Target, a DinB-like domain-containing protein from the FCB group: MNSESEKLAEFAAAVRNSTIKRLKQVPAGKENWRITPDSMSIAEIVYHLTEADEWLMKKMKNHALEPIQGKTGTVKIDDNLEFLNLINRLHHSGEKRCSFIKKLDESKLQSTIFDKRFGKKVTIWWIIVRGNLDHEIHHRGQLSAYLKALS

Starting minibinder: MSKDFAKDFLKDFKEQVKDVLKLLKSSDSQERELAKVMLKEIAADYMYRFFLFGKYYSPYDFEDFLDFLYEFFTEEEIEEIKEERGIRVRLFKK

A model of the two together, with the target as the first chain:
């Protein structure tokens, strides 16, 4: 792996693979479980991560794009098959994210745009790593805690 | 490289996990246990980040990061974190 964009896509794929591994450990019937009433459910986290990938790719075309926020009470999975379909969509979203990242050369990764979440201009590299991947890593940490609480 | 690449690795990690670190100090043992699971999960990805992008950080940044992790984890647990991504102790030997 020679390019920075290839390394970044490799990191993004590893992050998503671990997320999916944790999601596959969710017991049948617990897909809508939440640790507190004001937290996202497991299914809502999966949907939110898919939205975050879409947002990242749109952000590159619209630098003024408003940040998304996780929502509670908006997703309900009726059975485990629907949950597996939701995981599959997250997987495909991850493949699109990797393809998107691989097209970014070093000059683009080093370029800066304004990002409201950081209140300043930051590099595209930082928007991907801190803004998208660390966001997913945070939510995977939550998923790991959910799984521990359910065990 | 950009100024974002020159940021202090340990500082970035601590900011990422700041709420987890507070939970590690909870009076509730279940909360502390959940926080340790969360910290371990996040630390594994940060180790992999350093493996892939470490040339943009000071060599001492990883040593400081490991020293920080030893405040919460045994040596055996640190080795488990390294193995999560296929990173082994020998990758950081001479």

The structures, and the effect of each sequence change, were inferred by computation rather than measured.

## Candidate 1

V37N+E41W+Y56S ranked far lower than the starting design, which remained the parent. The variant could not be placed reliably on the target. In the parent, binder Glu41, on helix 2, formed salt bridges with target Arg22 and Arg140 and hydrogen-bonded to Ser144. Tryptophan cannot supply that charge, a plausible cause, though the other swaps also removed side chains resting on target Ser144, Lys148 and Glu4.

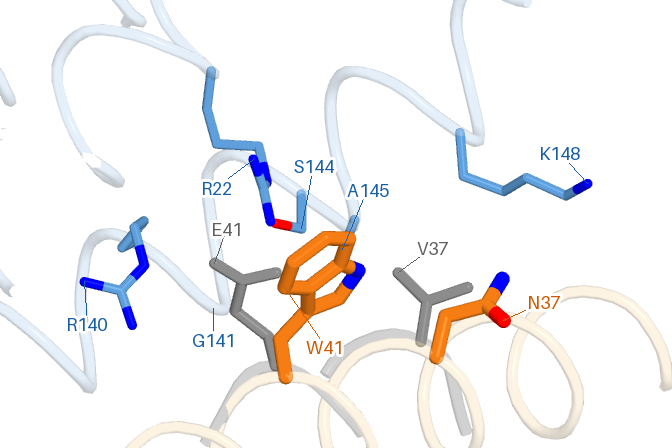
E41W and V37N laid onto the parent's pose near target Arg22, Arg140, Ser144 and Lys148, with old side chains gray, new ones orange and target residues blue. Each close-up shows one of several predicted models, with close polar atoms joined by dashes; a bond that most other predictions lack is treated as absent in the text.

## Candidate 2

D45F+R49N+L52F was predicted to diminish binding sharply, and no dependable pose emerged. All three helix 2 positions had lain against target Phe11, while binder Asp45 and Arg49 paired with target Arg140 and Asp134, respectively. The swaps removed both charges and may have crowded Phe11 with aromatic rings.

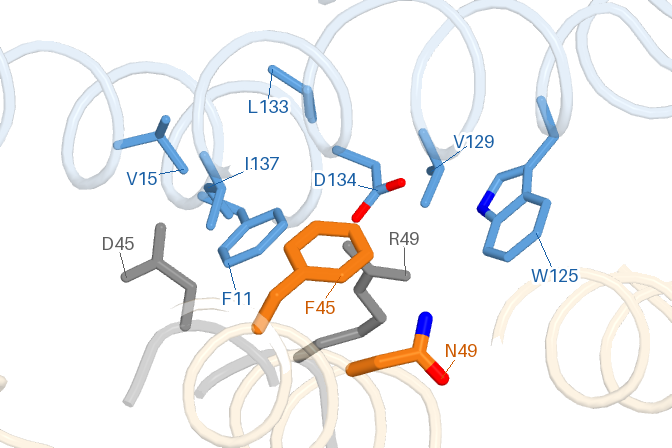
D45F and R49N near target Phe11, Asp134 and Ile137.

## Candidate 3

With F53L+R88E+L91E, the modelled interface improved, and this became the parent. Binder Leu53 kept phenylalanine's contacts with target Lys7, Leu8 and Trp125 and added Phe11, suggesting that a smaller hydrophobic side chain fitted this patch well. The helix 4 positions, 88 and 91, had no consistent target contact before or after, but their added negative charge could also have mattered.

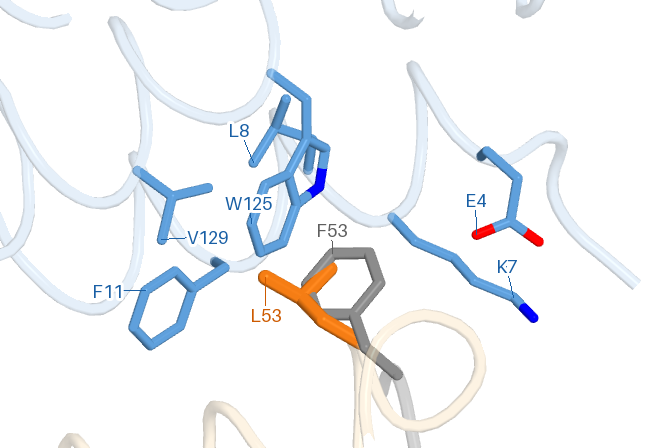
F53L among target Lys7, Leu8, Phe11 and Trp125.

## Candidate 4

D45G+Y48L+R49K+K55D was expected to enhance affinity, and all four helix 2 swaps were carried forward. Binder Lys49 kept the salt bridge to target Asp134 and the contact with Phe11. Leu48 still covered target Phe11 and Ala14, without tyrosine's hydrogen bond to Glu10. Gly45 gave up the bridge to target Arg140, while Asp55 gained one to Lys7 despite lying near the like-charged Glu4. On helix 1, binder Glu15 now paired with target Arg130. No single swap could be credited.

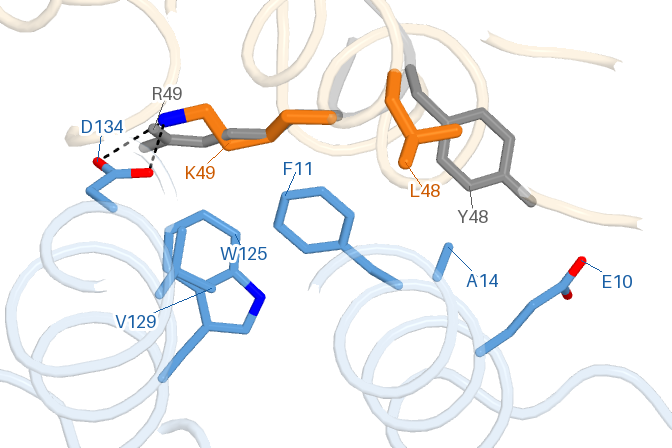
R49K and Y48L beside target Glu10, Phe11, Ala14 and Asp134.

## Candidate 5

I42Y+G54A+Y70R ranked lower than the new parent. Binder Tyr42 retained isoleucine's packing on target Ile137 and His138, reached Gly141 and added hydrogen bonds to His138; positions 54 and 70 stayed off the interface. However, binder Glu15 lost its bridge to target Arg130, and Asp12 left Trp126. The larger ring may have disturbed helix 1, offsetting the local gains.

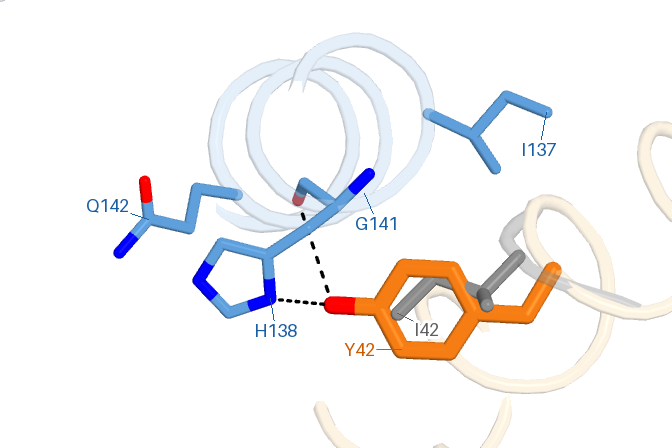
I42Y next to target Ile137, His138 and Gly141.

## Candidate 6

For L34F+E41T+I42E+L52W, the modelled interface deteriorated severely, leaving the binder's position uncertain. Threonine could not replace the salt bridges of binder Glu41, and Glu42 put a charge where isoleucine had covered target Ile137. The other swaps enlarged leucines that had rested on target Ala145, Ala149 and Phe11. Any of these could have contributed.

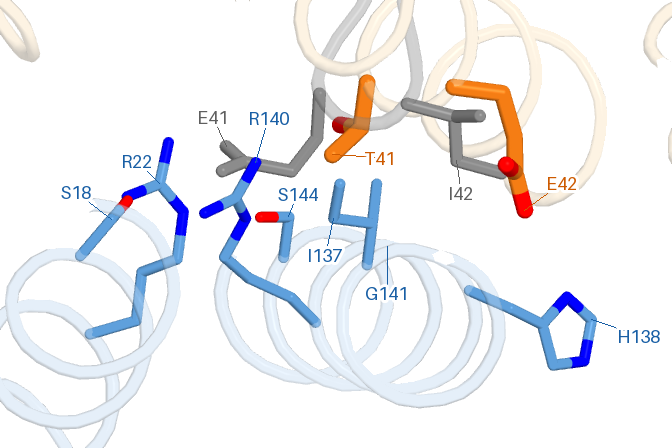
E41T and I42E near target Arg22, Ile137, His138 and Arg140.

## Candidate 7

V37I+E41R+L53I was expected to reduce affinity greatly, and it gave no trustworthy pose. Two swaps were fairly conservative, although isoleucine branches closer to the backbone than leucine. The likeliest problem was binder Arg41, which put a positive charge at the position facing target Arg22 and Arg140.

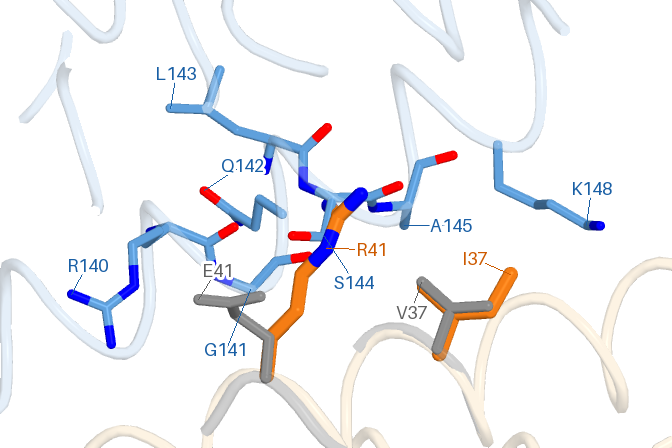
E41R and V37I laid onto the parent's pose by target Arg140, Ser144 and Lys148.

## Candidate 8

E15D+I42L+L53G+E88D ranked far below the parent. Binder Leu42 preserved the contacts with target Ile137 and His138, but Gly53 had no side chain to cover Lys7, Leu8 and Phe11. Binder Asp15 and Asp88 lost the glutamates' links to target Arg130 and Ser18, respectively. Aspartate has the same charge but is one carbon shorter, so reach probably mattered.

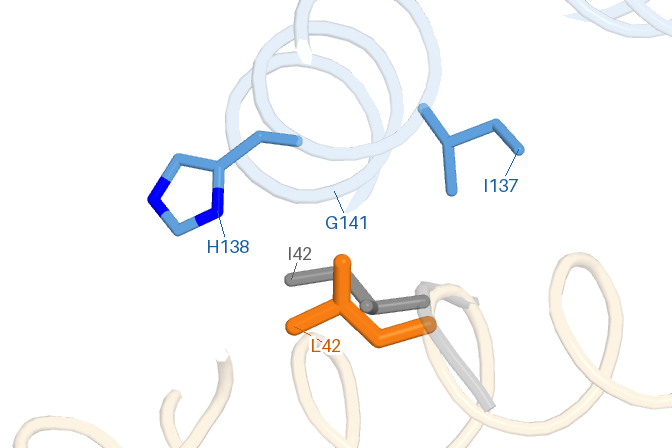
I42L against target Ile137, His138 and Gly141.

## Candidate 9

L34F+L52E+L53W was predicted to diminish binding greatly. With no reliable placement, the explanation rested on the parent's contacts. Binder Leu52 had touched target Glu10 and Phe11, so glutamate would bring a like charge to one and poor hydrophobic cover to the other. Tryptophan may have been too bulky for the site of binder Leu53, as may phenylalanine at 34.

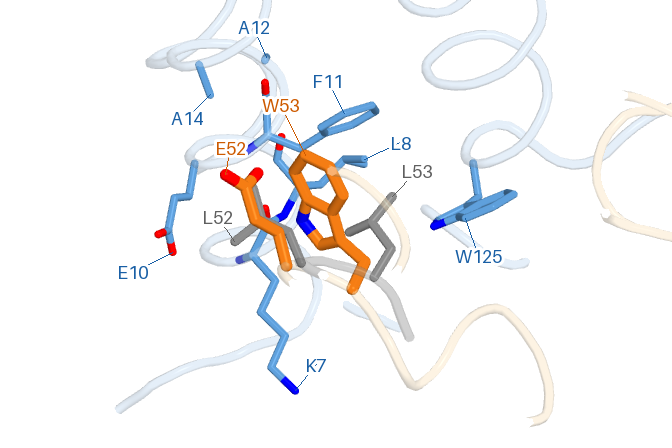
L53W and L52E laid onto the parent's pose near target Lys7, Leu8, Glu10 and Phe11.

## Candidate 10

K3E+L52I+F92V left predicted binding essentially unchanged, and the parent was kept. Binder Ile52 held the contacts with target Glu10 and Phe11 and added Lys7, suggesting that a similarly sized aliphatic residue was acceptable. On helix 4, Val92 settled against target Glu10, Ala13 and Ala14, whereas phenylalanine had only grazed Asn17. Binder position 3 remained out of contact. The extra packing brought no evident benefit.

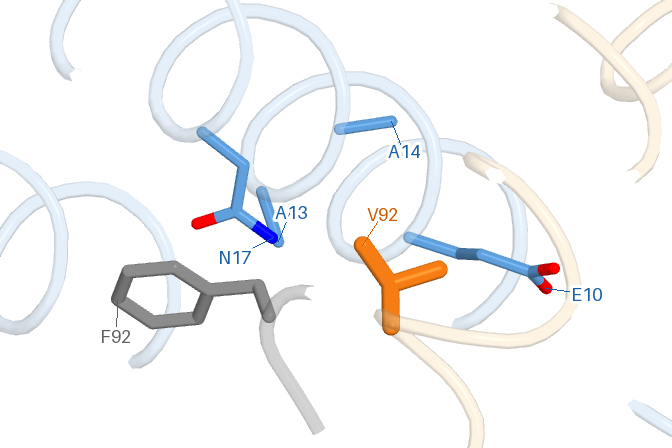
F92V near target Glu10, Ala13, Ala14 and Asn17, with the parent laid onto the new pose.

## Candidate 11

With Q16E+K49R+E88R+E91L, the modelled interface deteriorated. Binder Arg49 still bridged to target Asp134 but lay close to the positive Arg130. Binder Glu16 gained a bridge to Arg130 as Glu15 lost its own. In this parent, binder Glu88 hydrogen-bonded to target Ser18 and Glu91 paired with Lys21; restoring the starting residues removed both links, which may account for part of the decline.

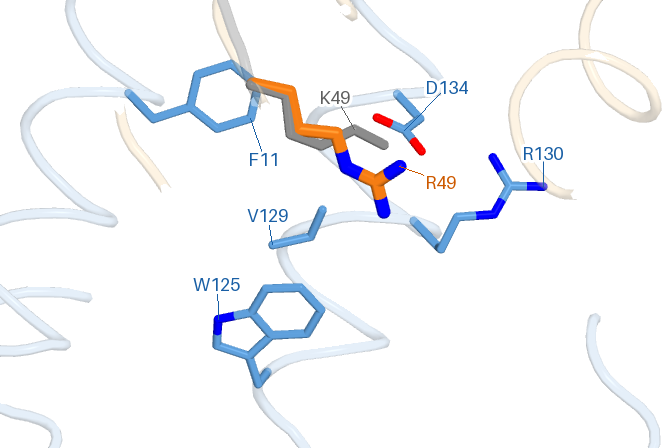
K49R among target Phe11, Val129, Arg130 and Asp134.

## Candidate 12

Q16H+G45D+G86N ranked level with the parent and was not adopted. Binder His16 lay against target Asp134, Ile137 and His138 but lacked glutamine's hydrogen bonds to Arg130 and His138. Binder Asp45 restored the bridge to target Arg140, and Asn86 made no lasting contact. Either gains and losses cancelled, or these interactions mattered little.

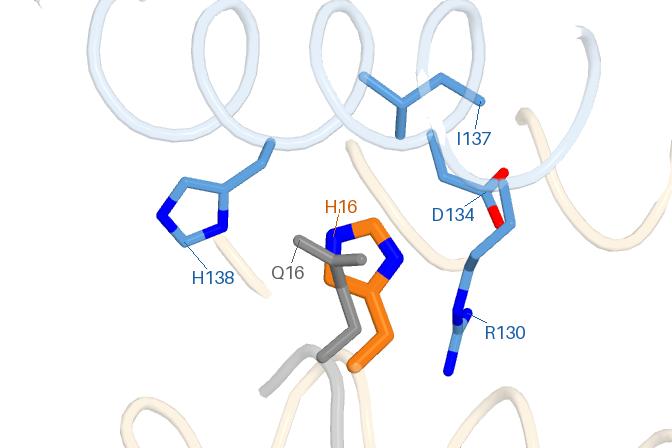
Q16H beside target Arg130, Asp134, Ile137 and His138.

## Candidate 13

F5L+L52Y+L53K was expected to reduce affinity substantially, and the binder found no well-defined position. Lys53 put a positive charge where leucine had touched target Lys7, Leu8 and Phe11, probably a poor match for all three. Binder Tyr52 added bulk next door, and F5L removed the helix 1 ring that had rested on target Trp126.

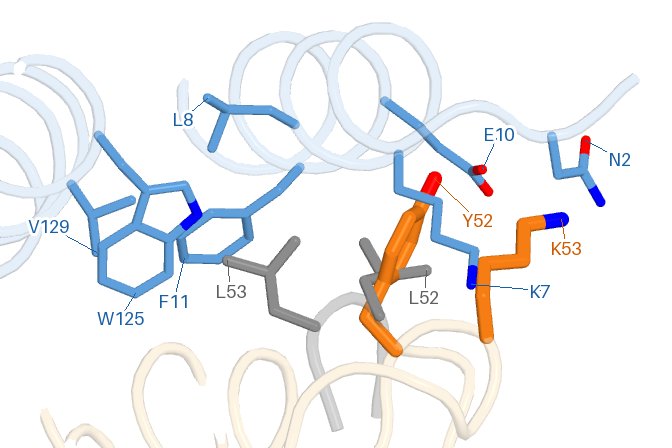
L53K and L52Y laid onto the parent's pose by target Lys7, Leu8, Glu10 and Phe11.

## Candidate 14

D12Q+E41S+I42F+L52I ranked much lower. Binder Ser41 made only a backbone hydrogen bond to target Arg140, with both salt bridges gone. Phe42 extended to target Gly141, but binder Gln16 lost its hold on Arg130 and His138, and Gln12 only brushed Trp126 and Arg130. Binder Ile52 still touched target Phe11; having been tolerated in candidate 10, it was the least likely cause.

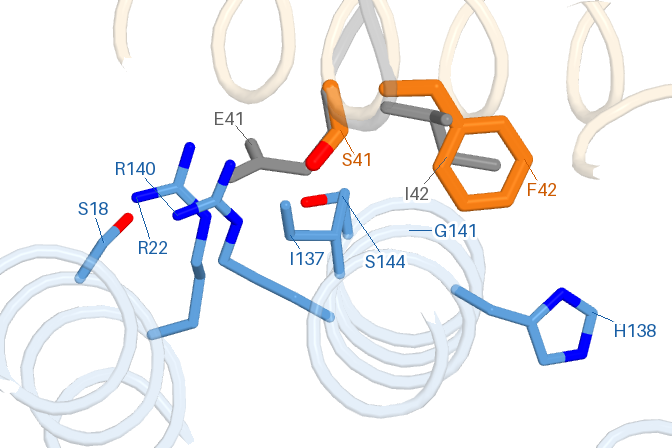
E41S and I42F near target Arg22, Ile137, His138 and Arg140.

## Candidate 15

For D12R+L34I+G45Y+F92S, the modelled interface deteriorated badly and no convincing pose remained. Binder Gly45 had sat at the edge of contact with target Phe11, Ile137 and Arg140, in a gap that accepted aspartate but perhaps not a ring. Binder Arg12 also brought a positive charge near target Arg130. The effects of L34I and F92S could not be separated from these.

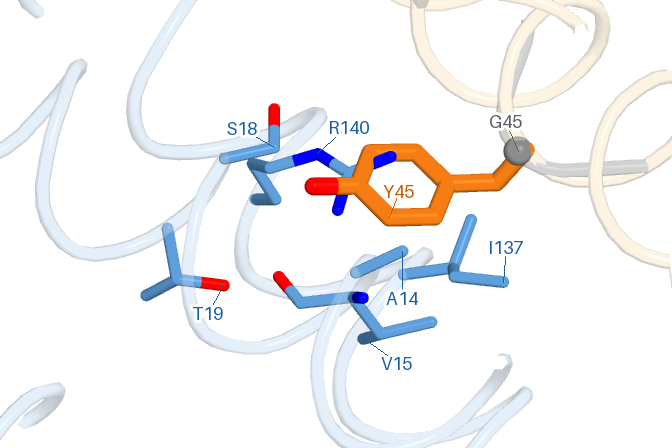
G45Y laid onto the parent's pose near target Ala14, Ser18, Ile137 and Arg140.

## Candidate 16

D12F+K49I+E91W was predicted to diminish binding markedly. The binder shifted on the target. Its three new hydrophobic side chains touched target Trp126, Phe11 and Glu10, respectively, but the backbone hydrogen bond to Arg130 and the salt bridges to Asp134 and Lys21 disappeared. Nonpolar contact apparently could not replace the polar pairs that had helped position the helices.

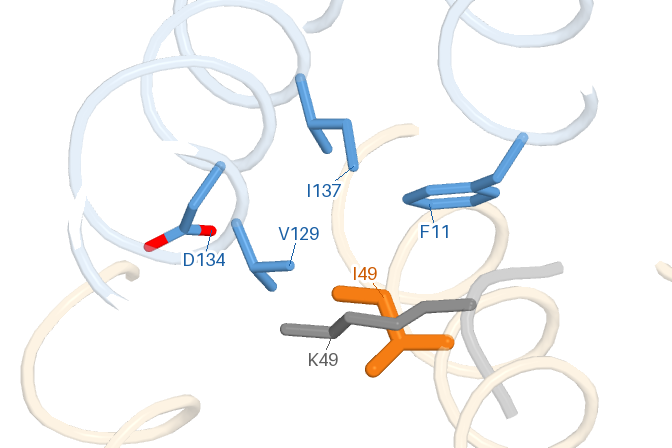
K49I beside target Phe11, Val129, Asp134 and Ile137.

## Candidate 17

E41W+L52K+Y56R ranked far lower, without a credible placement. As in candidate 1, tryptophan removed the binder's partner for target Arg22 and Arg140. Binder Lys52 introduced a charge beside target Phe11, and Arg56 replaced a tyrosine that had hydrogen-bonded to Glu4 and leaned on Trp125. Both ends of this contact stretch of helix 2 may have been compromised.

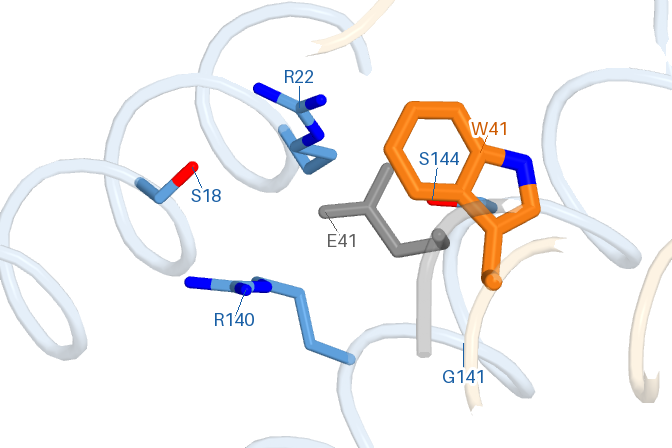
E41W near target Arg22, Arg140 and Ser144.

## Candidate 18

F5L+D12Q+E15D+E41F was expected to reduce affinity steeply. Binder Phe41 lay against target Arg22, Ile137, Arg140, Gly141 and Ser144, yet made none of glutamate's polar bonds, suggesting that filling this site was not enough. Binder Leu5 and Gln12 stayed on target Trp126, but position 12 lost its hydrogen bond to Arg130, and Asp15 again failed to pair with that arginine.

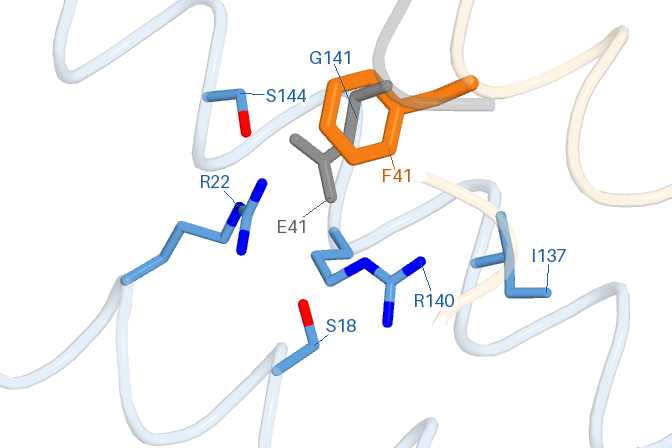
E41F among target Arg22, Ile137, Arg140, Gly141 and Ser144.

## The resulting design

Candidate 4 was the best overall, ranking higher than the start with a confidently predicted interface. It carried D45G+Y48L+R49K+F53L+K55D+R88E+L91E.

Final sequence: MSKDFAKDFLKDFKEQVKDVLKLLKSSDSQERELAKVMLKEIAAGYMLKFFLLGDYYSPYDFEDFLDFLYEFFTEEEIEEIKEERGIEVREFKK

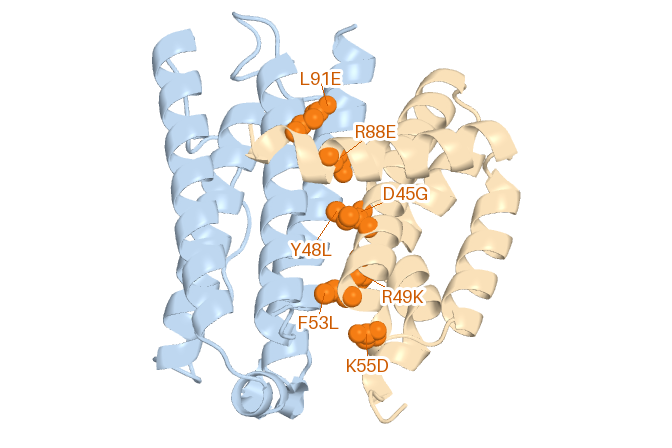
The final complex, with the target pale blue, the binder pale orange and side chains that differ from the start as orange spheres.

## What the predictions favor

Because swaps always came in groups, these preferences are inferences. Binder helix 2 carried most of the interface. The predictions favor glutamate at 41, facing target Arg22, Arg140 and Ser144; every candidate that replaced it ranked far lower. Position 49 appears to need a positive charge for target Asp134, with lysine in the best design.

Around target Phe11, the models favor medium aliphatic side chains: leucine at binder 48 and 53, and leucine or isoleucine at 52. Position 45 accepted glycine or aspartate. Binder Leu34, Val37, Met38 and Ile42 packed along the target helix from Ile137 to Ala149, while Tyr46 and Tyr56 hydrogen-bonded to target Asp134 and Glu4, respectively, though Met38 and Tyr46 were never varied.

On either flank, the predictions favor keeping binder Phe5 and Asp12 against target Trp126, and full-length glutamates at 15, 88 and 91 to reach target Arg130, Ser18 and Lys21. They argue against aromatic rings at binder 42, 45, 52 and 53, charges at 42, 52 and 53, and trading the salt bridges at 41 and 49 for hydrophobic contact.